# Designing a minibinder against an Anaerobiospirillum esterase

A tyrosine on a strand of this Anaerobiospirillum esterase is the landmark of the binding site, its ring lying against the third helix of a 68-residue minibinder. Elsewhere in the site, loops present hydrophobic side chains, and a lysine borders a polar patch. All structures and effects on binding described here are computed, and none has been tested by experiment.

Target sequence: MWIAYVHGFLSGPNAVKAHALKAYIDEHESDLHFWALDFPDTPQEAIASLQEQLSAWKKEHPHEKICLVGSSMGGFFSTLLSAQFACKAALLNPCTHPQEYFEALCGPYVNPLTERHFTLTPEMLPFLESLDRATVIRPELLQVYLGGKDRTLDYRKSLLRYNNCDIRFYKDEDHAFTNNFAALIPHIIAFAREI

Starting binder sequence: MDFDLDGDLTWEELLDEHEDIMKQFMEMSDEDYEAFRRRALSDDEEIAEAYQEMFLRIVRAILNGLLQ

Predicted complex (target, then binder):
């Protein structure tokens, strides 16, 4: 079985939570394969890259299972990918209806973890809206972790969007799960292993 | 409404004042933010400007519009 991390906006495969997952798996779950996915920063390039990488993985590992762990924008992508590839996903403060945040973030960037240069433009907004409309929720495949002190995203959008899912609400956790992400890892792996 | 981040603060003070919201938004460790901060204060004007503009855009978005 594989555990694959899908990072958030302006993050990368060397993100803090990716390292925490890898360290836990190496110490306590050594039969699991860990994969920190690396993908471009713009919406169209990101989802195309993620779909290509997971399709290639499925061809090489046709009888293996994978559980995604998606954070923020990676949680949005993981919802879509979970339905498309019929795989489980644990979502960490997922970015619900990301088009509602997008206009404020348009402009040039340097990803500080990958050093990639990219620009978010208003012309990307219709694609992001269409992607959100096309996203299918399969509630049995999802476990959603929400922080009550998330000041980056409105968790109420996720309460509504994922209302039929297994939602784990943490009233004192922030957007990054700064207080104790390590305590979530055993629950995520238990979910991934369920038949 | 525009948020004035450049009041009486230096760039060092601005970056330190908003460290918590930036680290949460970008899901960074303390080490990751220290590296970001160094780039925003770089002697290379092109690198510094890119990181400062990115910083201001993110902070304005969080304080003025992302929390509805």
């Amino acid at each position: 079985m594989w555990i694959a991390y899908v990072h958030g906006f302006l993050s990368g495969p060397n993100a803090v939570k990716a390292h925490a997952l890898k360290a836990y798996i190496d110490e306590h779950e050594s039969d699991l394969h860990f994969w920190a996915l690396d993908f471009p920063d713009t919406p169209q390039e990101a989802i195309a890259s993620l779909q290509e990488q997971l399709s290639a993985w499925k061809k090489e590992h046709p009888h293996e299972k994978i559980c995604l762990v998606g954070s923020s924008m990676g949680g949005f992508f993981s919802t879509l990918l979970s339905a498309q590839f019929a795989c489980k996903a644990a979502l960490l403060n997922p970015c619900t209806h990301p088009q509602e945040y997008f206009e404020a973030l348009c402009g040039p960037y340097v990803n500080p973890l990958t050093e990639r240069h990219f620009t978010l433009t208003p012309e990307m907004l219709p694609f992001l809206e269409s992607l959100d409309r096309a996203t299918v929720i399969r509630p049995e495949l999802l476990q959603v972790y929400l922080g009550g002190k998330d000041r980056t995203l409105d968790y109420r959008k996720s309460l509504l969007r994922y209302n039929n899912c297994d939602i784990r609400f943490y009233k004192d956790e922030d957007h990054a799960f700064t207080n104790n992400f390590a305590a979530l890892i055993p629950h995520i792996i238990a979910f991934a292993r369920e038949i | 409404m525009d948020f004035d981040l450049d009041g009486d603060l230096t760039w060092e003070e601005l970056l330190d004042e908003h460290e918590d919201i930036m680290k949460q938004f970008m899901e960074m460790s303390d080490e990751d933010y220290e590296a970001f901060r160094r780039r925003a204060l770089s002697d290379d004007e092109e690198i510094a400007e890119a990181y400062q503009e990115m910083f201001l855009r993110i902070v304005r978005a969080i304080l003025n519009g992302l929390l509805q």

In the starting design, binder helix 3 runs along target Tyr109 and Val110, while helix 2 touches target Pro112. The end of helix 1 rests on target Phe9 and Leu10, and the loop after it brings binder Glu27 to target Lys17. Each mutant is made from the best design so far and compared with it.

## 1. Y51R

Binder Tyr51, in helix 3, rests against target Val110 and is replaced by arginine. Predicted affinity falls sharply, and no reliable bound arrangement emerges. A flexible, charged side chain probably covers the nonpolar valine less well than an aromatic ring does.

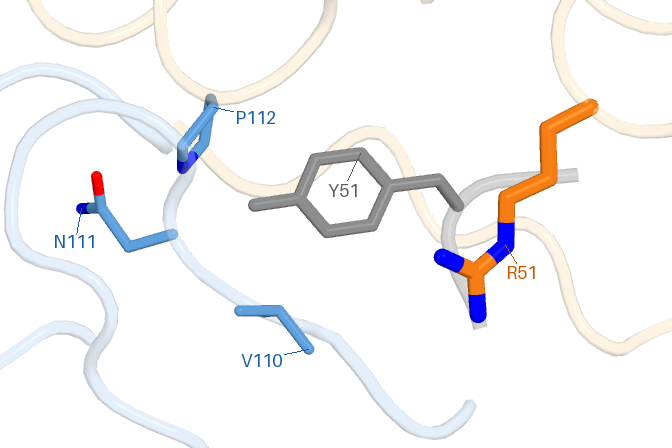
Y51R overlaid on the earlier design's pose, with the old side chain in gray, the new one in orange, and target Val110, Asn111 and Pro112 in blue. These views use one predicted model apiece and draw its polar contacts as dashes; the discussion ignores those that don't recur across predictions.

## 2. E19A/Y51R

The same replacement of binder Tyr51, beside target Val110, is paired with alanine at Glu19, a helix 1 residue with no lasting target contact. Again there is a large fall in predicted affinity, and the binder cannot be placed with confidence. Removing the acid does not rescue Y51R, and its effect alone is unknown.

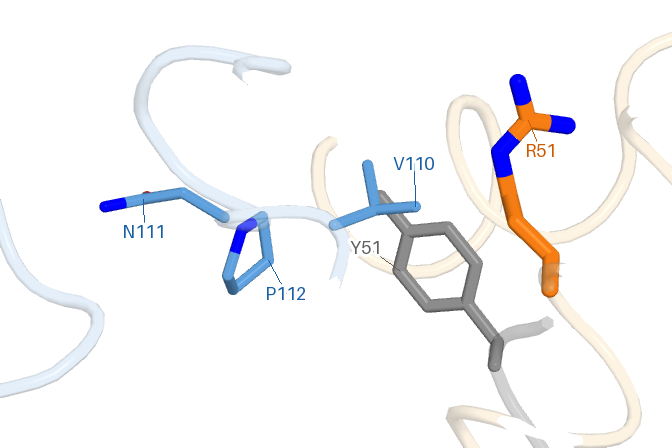
Y51R overlaid on the earlier pose, near target Val110, Asn111 and Pro112.

## 3. E27D

Binder Glu27, in the loop after helix 1, forms a salt bridge with target Lys17, hydrogen bonds to Ser71 and touches His175 and Ala176. Aspartate keeps the charge on a chain one carbon shorter. Predicted affinity is essentially unchanged, so the starting design stays.

Asp27 retains the salt bridge, lies against target Ala15, Val16 and Lys17, and hydrogen bonds to the backbone of the latter two. Binder Gln24 and Met26 gain hydrogen bonds to target Asp174 and Ser11, respectively, while binder Phe25 loses target Leu105. The patch appears to accept either acid through an even trade of contacts.

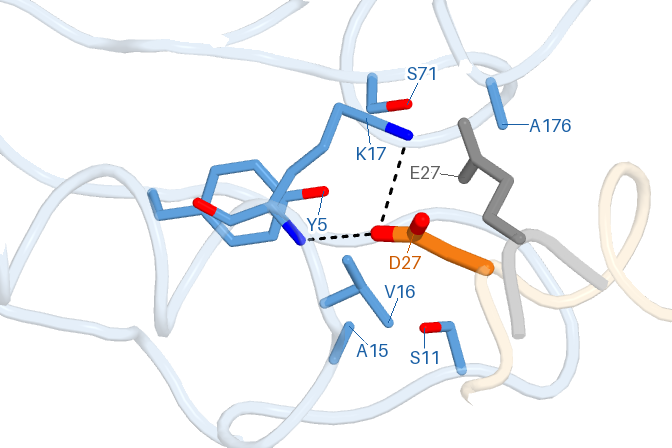
E27D with target Tyr5, Ser11, Ala15, Val16, Lys17, Ser71 and Ala176.

## 4. M54Q/L67R

Both mutations lie in binder helix 3, where Met54 packs against target Tyr109 and Val110 and Leu67 has no consistent partner on the target. Predicted affinity rises, and this mutant becomes the best design so far.

Gln54 still touches target Tyr109 and adds a hydrogen bond to the Val110 backbone. An amide suits a strand whose backbone has polar groups available. Binder Arg67 lies against target Arg151, although their like charges should repel. Elsewhere, binder Gln24 gains a hydrogen bond to target Asp174, binder Glu27 trades target Ser71 for Tyr5, and binder Arg39 loses its bond to the target Pro112 backbone. The new bond from Gln54 is a plausible source of the gain, but the two mutations' contributions cannot be separated.

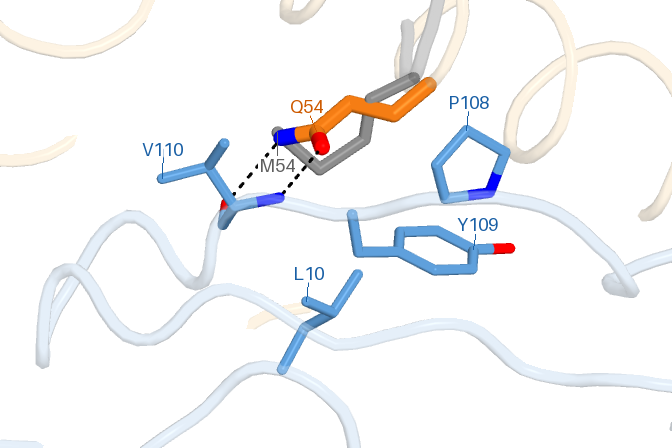
M54Q with target Leu10, Pro108, Tyr109 and Val110.

## 5. M26K/Q54E

Binder Met26, at the end of helix 1, touches target Leu10 and Pro112 and becomes lysine. Binder Gln54, which meets target Tyr109 and the Val110 backbone, becomes glutamate. Predicted affinity falls steeply, leaving no dependable model of the complex.

Lysine would bring charge to a nonpolar surface, and glutamate cannot donate a side-chain hydrogen bond as glutamine can. Either change, or both, could be responsible.

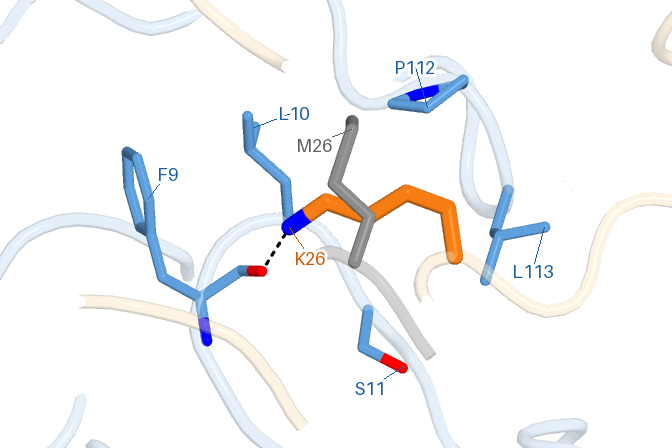
M26K with target Phe9, Leu10, Ser11, Pro112 and Leu113.

## 6. I21M/D32P

Methionine replaces binder Ile21, which sits in helix 1 without a stable target contact. Proline replaces binder Asp32, which touches target Leu113 from helix 2. The pair brings a large fall in predicted affinity.

Pro32 still touches target Leu113, and Met21 gains no partner. Contacts shift elsewhere, with binder Phe25, Glu27 and Phe36 losing their packing against target Leu105, Tyr5 and Pro112, respectively. These shifts do not readily explain so large a loss. Proline may strain helix 2, or methionine may disturb the binder's own packing.

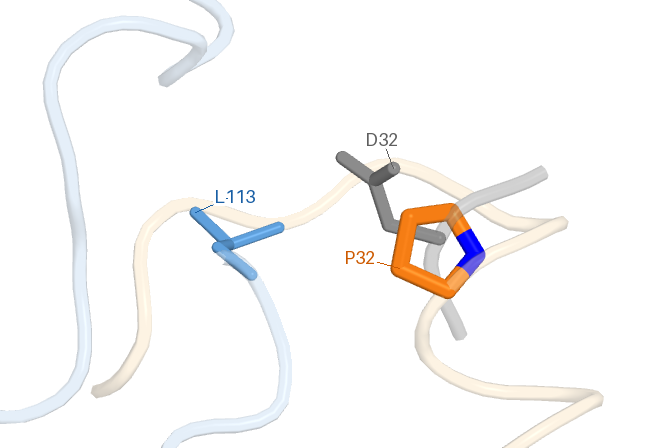
D32P beside target Leu113.

## 7. Q68H

The binder's last residue, Gln68, makes no persistent contact with the target and is changed to histidine. Predicted affinity holds about level, and the mutation is not kept. His68 finds no partner either, which suggests that this position lies outside the interface.

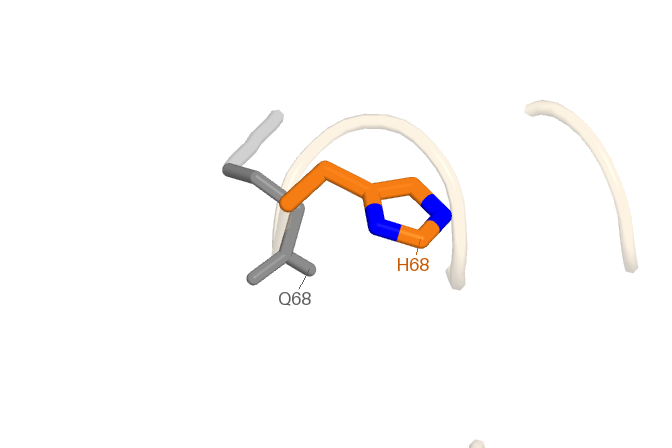
Q68H, with no target residue close enough to be drawn.

## 8. E27S/Q54N

In the best design so far, binder Glu27 pairs with target Lys17 and hydrogen bonds to target Tyr5, Ser11 and the backbones of Gly8 and Val16. It becomes serine, while binder Gln54, bonded to the target Val110 backbone, becomes asparagine. Predicted affinity falls a long way, and the binder's position becomes uncertain.

Both replacements are polar but shorter. Serine cannot form the salt bridge and asparagine may not reach the strand, though the loss cannot be assigned to one of them.

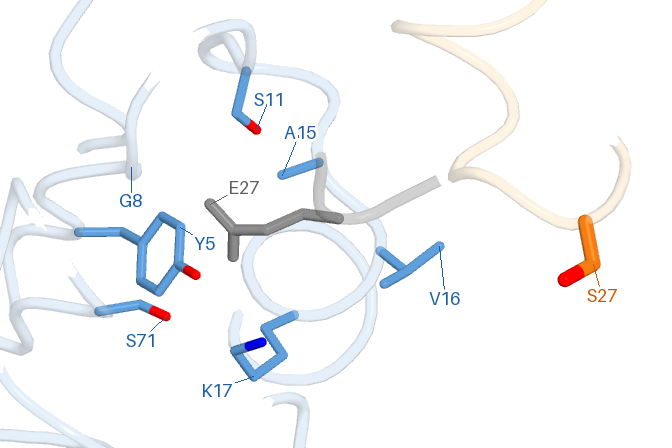
E27S overlaid on the earlier pose, among target Tyr5, Gly8, Ser11, Ala15, Val16, Lys17 and Ser71.

## 9. Q54W/I58F

Aromatic rings replace two residues a turn apart in binder helix 3. Gln54 contacts target Tyr109 and Val110, and Ile58 contacts target Leu10 and Tyr109. The result is a steep fall in predicted affinity, with no convincing bound structure. The larger side chains may crowd the space around target Tyr109, and the glutamine's amide is lost as well.

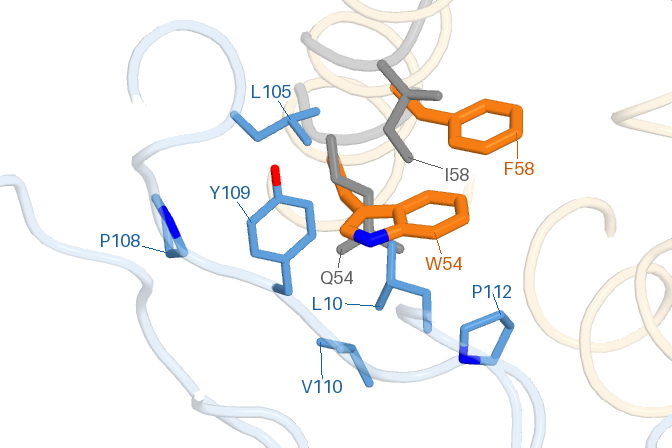
Q54W/I58F overlaid on the earlier pose, with target Leu10, Leu105, Pro108, Tyr109, Val110 and Pro112.

## 10. Y51F

This mutation removes only the hydroxyl from binder Tyr51, the helix 3 residue lying on target Val110. Predicted affinity falls sharply, and the complex is no longer modelled with confidence.

The contacts do not explain this, since Tyr51 shows no hydrogen bond to the target. Together with Y51R, the result suggests that a ring alone is insufficient and that the hydroxyl also matters, perhaps within the binder or toward solvent.

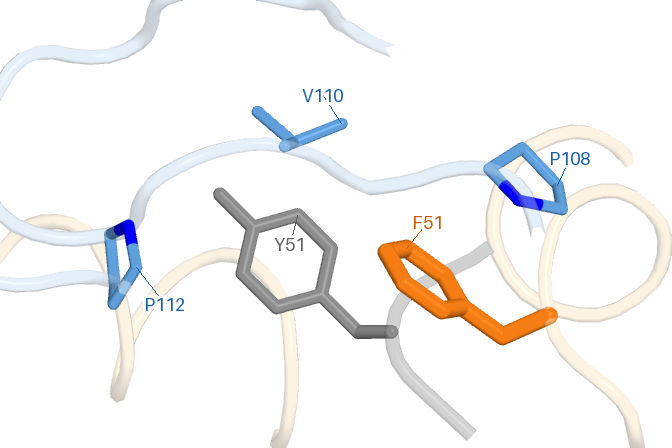
Y51F overlaid on the earlier pose, near target Pro108, Val110 and Pro112.

## 11. I58T

Binder Ile58, which reaches from helix 3 to target Leu10 and Tyr109, becomes threonine. This single change causes a large fall in predicted affinity and leaves the binding mode unresolved. Threonine is branched like isoleucine but is smaller and polar, so it probably fills this hydrophobic spot poorly.

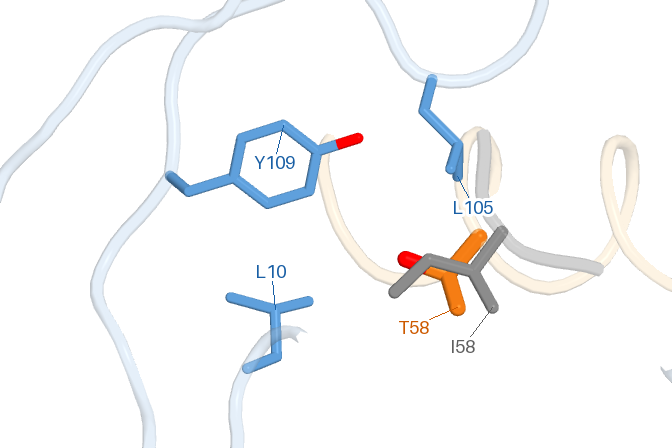
I58T with target Leu10, Leu105 and Tyr109.

## 12. F36L/L66E

Binder Phe36, in helix 2, leans on target Pro112 and becomes leucine. Binder Leu66, in helix 3, touches target Tyr101 and Thr152 and becomes glutamate. Predicted affinity falls far below that of the best design so far, and no trustworthy placement remains.

Aromatic rings often stack well on proline, and a carboxylate is costly to shield from water. Both mutations could therefore contribute.

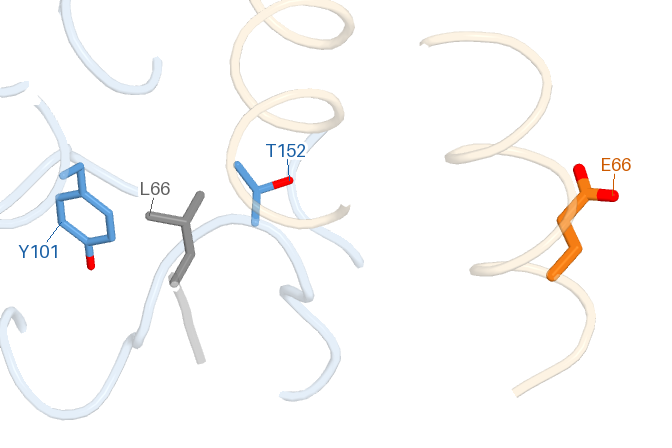
L66E overlaid on the earlier pose, beside target Tyr101 and Thr152.

## 13. E27Y

Tyrosine replaces binder Glu27, the loop residue that pairs with target Lys17 and hydrogen bonds around target Tyr5, Gly8 and Ser11. Predicted affinity falls heavily.

Tyr27 instead packs against and hydrogen bonds to target Ser72 and His175. Binder Gln24 loses its bond to target Asp174 and its contact with Ala176, and binder Ile58 parts from target Leu10. The new bonds apparently cannot replace the salt bridge and its surrounding network. Since aspartate is tolerated here, negative charge seems more important than exact length.

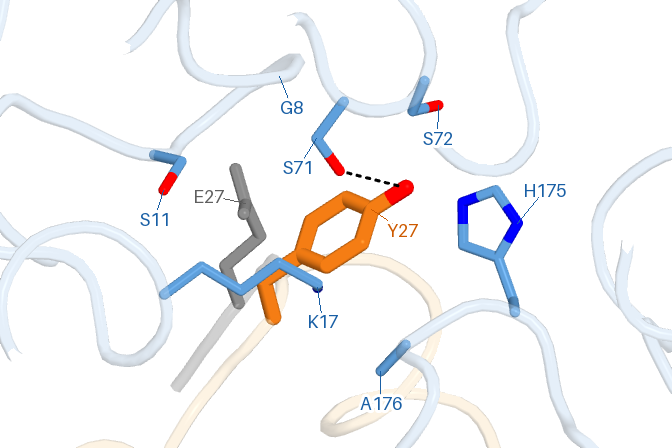
E27Y with target Gly8, Ser11, Lys17, Ser71, Ser72, His175 and Ala176.

## 14. R57W

Binder Arg57, in helix 3, lies along target Leu105, Gly107 and Tyr109 and hydrogen bonds to the backbones of target Cys106 and Pro108. With tryptophan in its place, predicted affinity falls sharply and no well-defined complex results. A rigid ring system with a single donor is unlikely to reproduce arginine's reach to several backbone carbonyls.

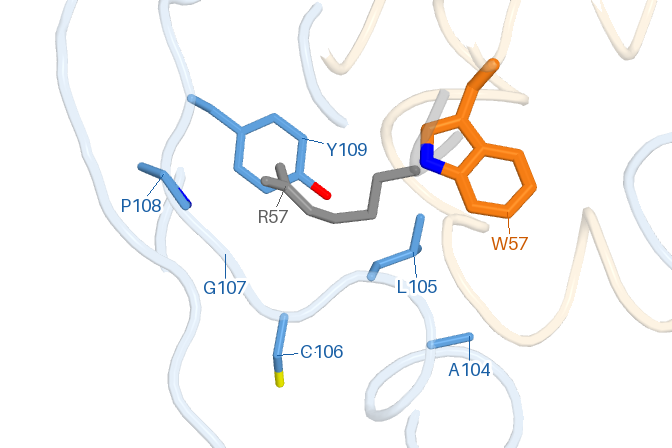
R57W overlaid on the earlier pose, along target Ala104 through Tyr109.

## 15. M26A

Binder Met26, touching target Leu10 and Pro112 from the end of helix 1, is trimmed to alanine. Predicted affinity rises, and M26A is carried forward with M54Q/L67R.

Ala26 gives up target Pro112 but keeps Leu10, and its backbone hydrogen bonds to target Ser11. Binder Phe25 now reaches target Leu10 too. The smaller side chain may let the helix end settle closer to this target loop.

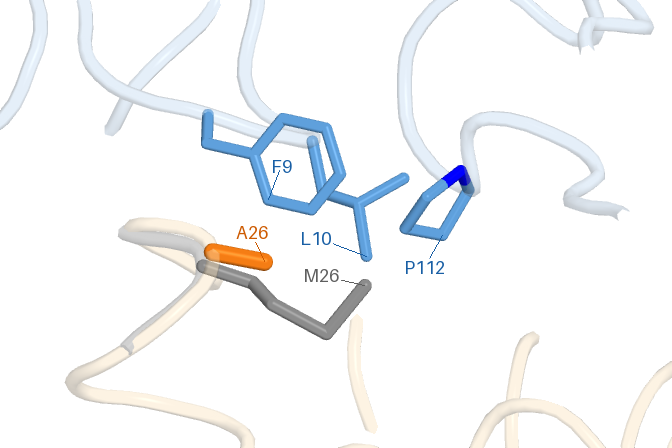
M26A with target Phe9, Leu10 and Pro112.

## 16. F25L

Binder Phe25, in helix 1, packs against target Phe9, Leu10, Leu105 and Thr152 and is changed to leucine. The mutation brings a rise in predicted affinity and is kept.

Leu25 only grazes target Phe9, Leu10, Thr152 and His175, while binder Ala61 gains a contact with target Ala104. The leucine's own contacts do not account for the gain. Removing the bulky ring may allow helix 3 to sit more snugly.

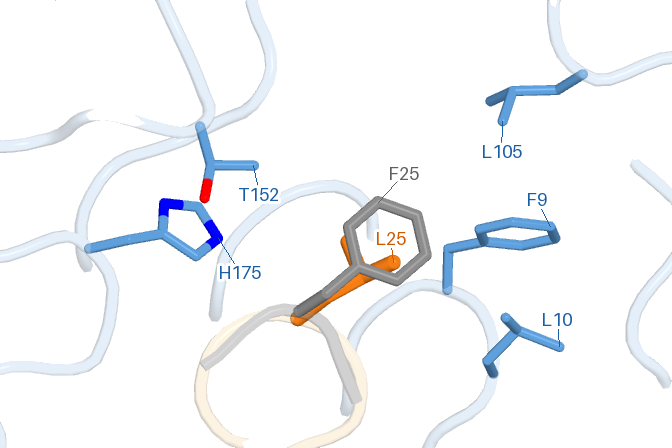
F25L with target Phe9, Leu10, Leu105, Thr152 and His175.

## The best design overall

The best design carries F25L/M26A/M54Q/L67R. Its predicted affinity is far above that of the starting design, and its interface is modelled with confidence.

Final binder sequence: MDFDLDGDLTWEELLDEHEDIMKQLAEMSDEDYEAFRRRALSDDEEIAEAYQEQFLRIVRAILNGLRQ

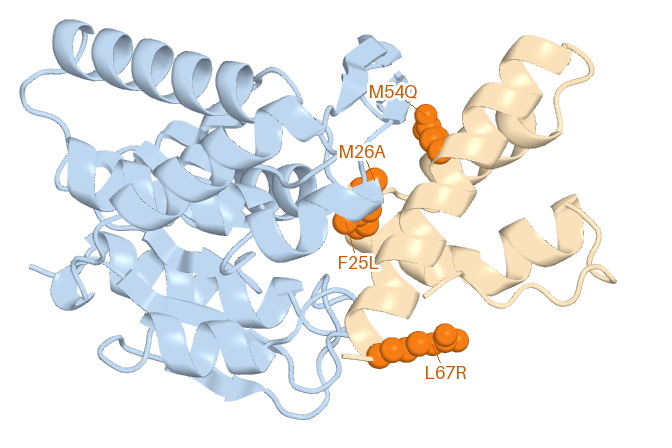
The whole final complex, with the target in pale blue, the binder in pale orange, and the side chains changed by F25L/M26A/M54Q/L67R as orange spheres.

## What this target wants from a binder

Along the target's Tyr109 strand, the predictions favor a helix that combines packing with hydrogen bonds to backbone. On the binder, this means tyrosine at 51, arginine at 57 and a medium-sized hydrophobic residue such as isoleucine at 58. Glutamine at 54 fits the pattern, although its gain is seen only together with L67R.

At the polar patch around target Lys17, they favor an acid at binder position 27, either glutamate or aspartate. Beside target Phe9 and Leu10, they prefer modest nonpolar side chains, with leucine at binder position 25 and alanine at 26. In the final model, binder Gln24 also hydrogen bonds to target Asp174 and binder Arg39 forms a salt bridge with target Glu115, though neither is tested by mutation.

The predictions argue against losing the acid at binder position 27, replacing Tyr51 even with phenylalanine, making 58 small and polar, or putting tryptophan at 57. With less certainty, because these mutations come in pairs, they also disfavor charge at 26, 54 or 66, asparagine at 54, large rings at 54 and 58, leucine at 36 and proline at 32.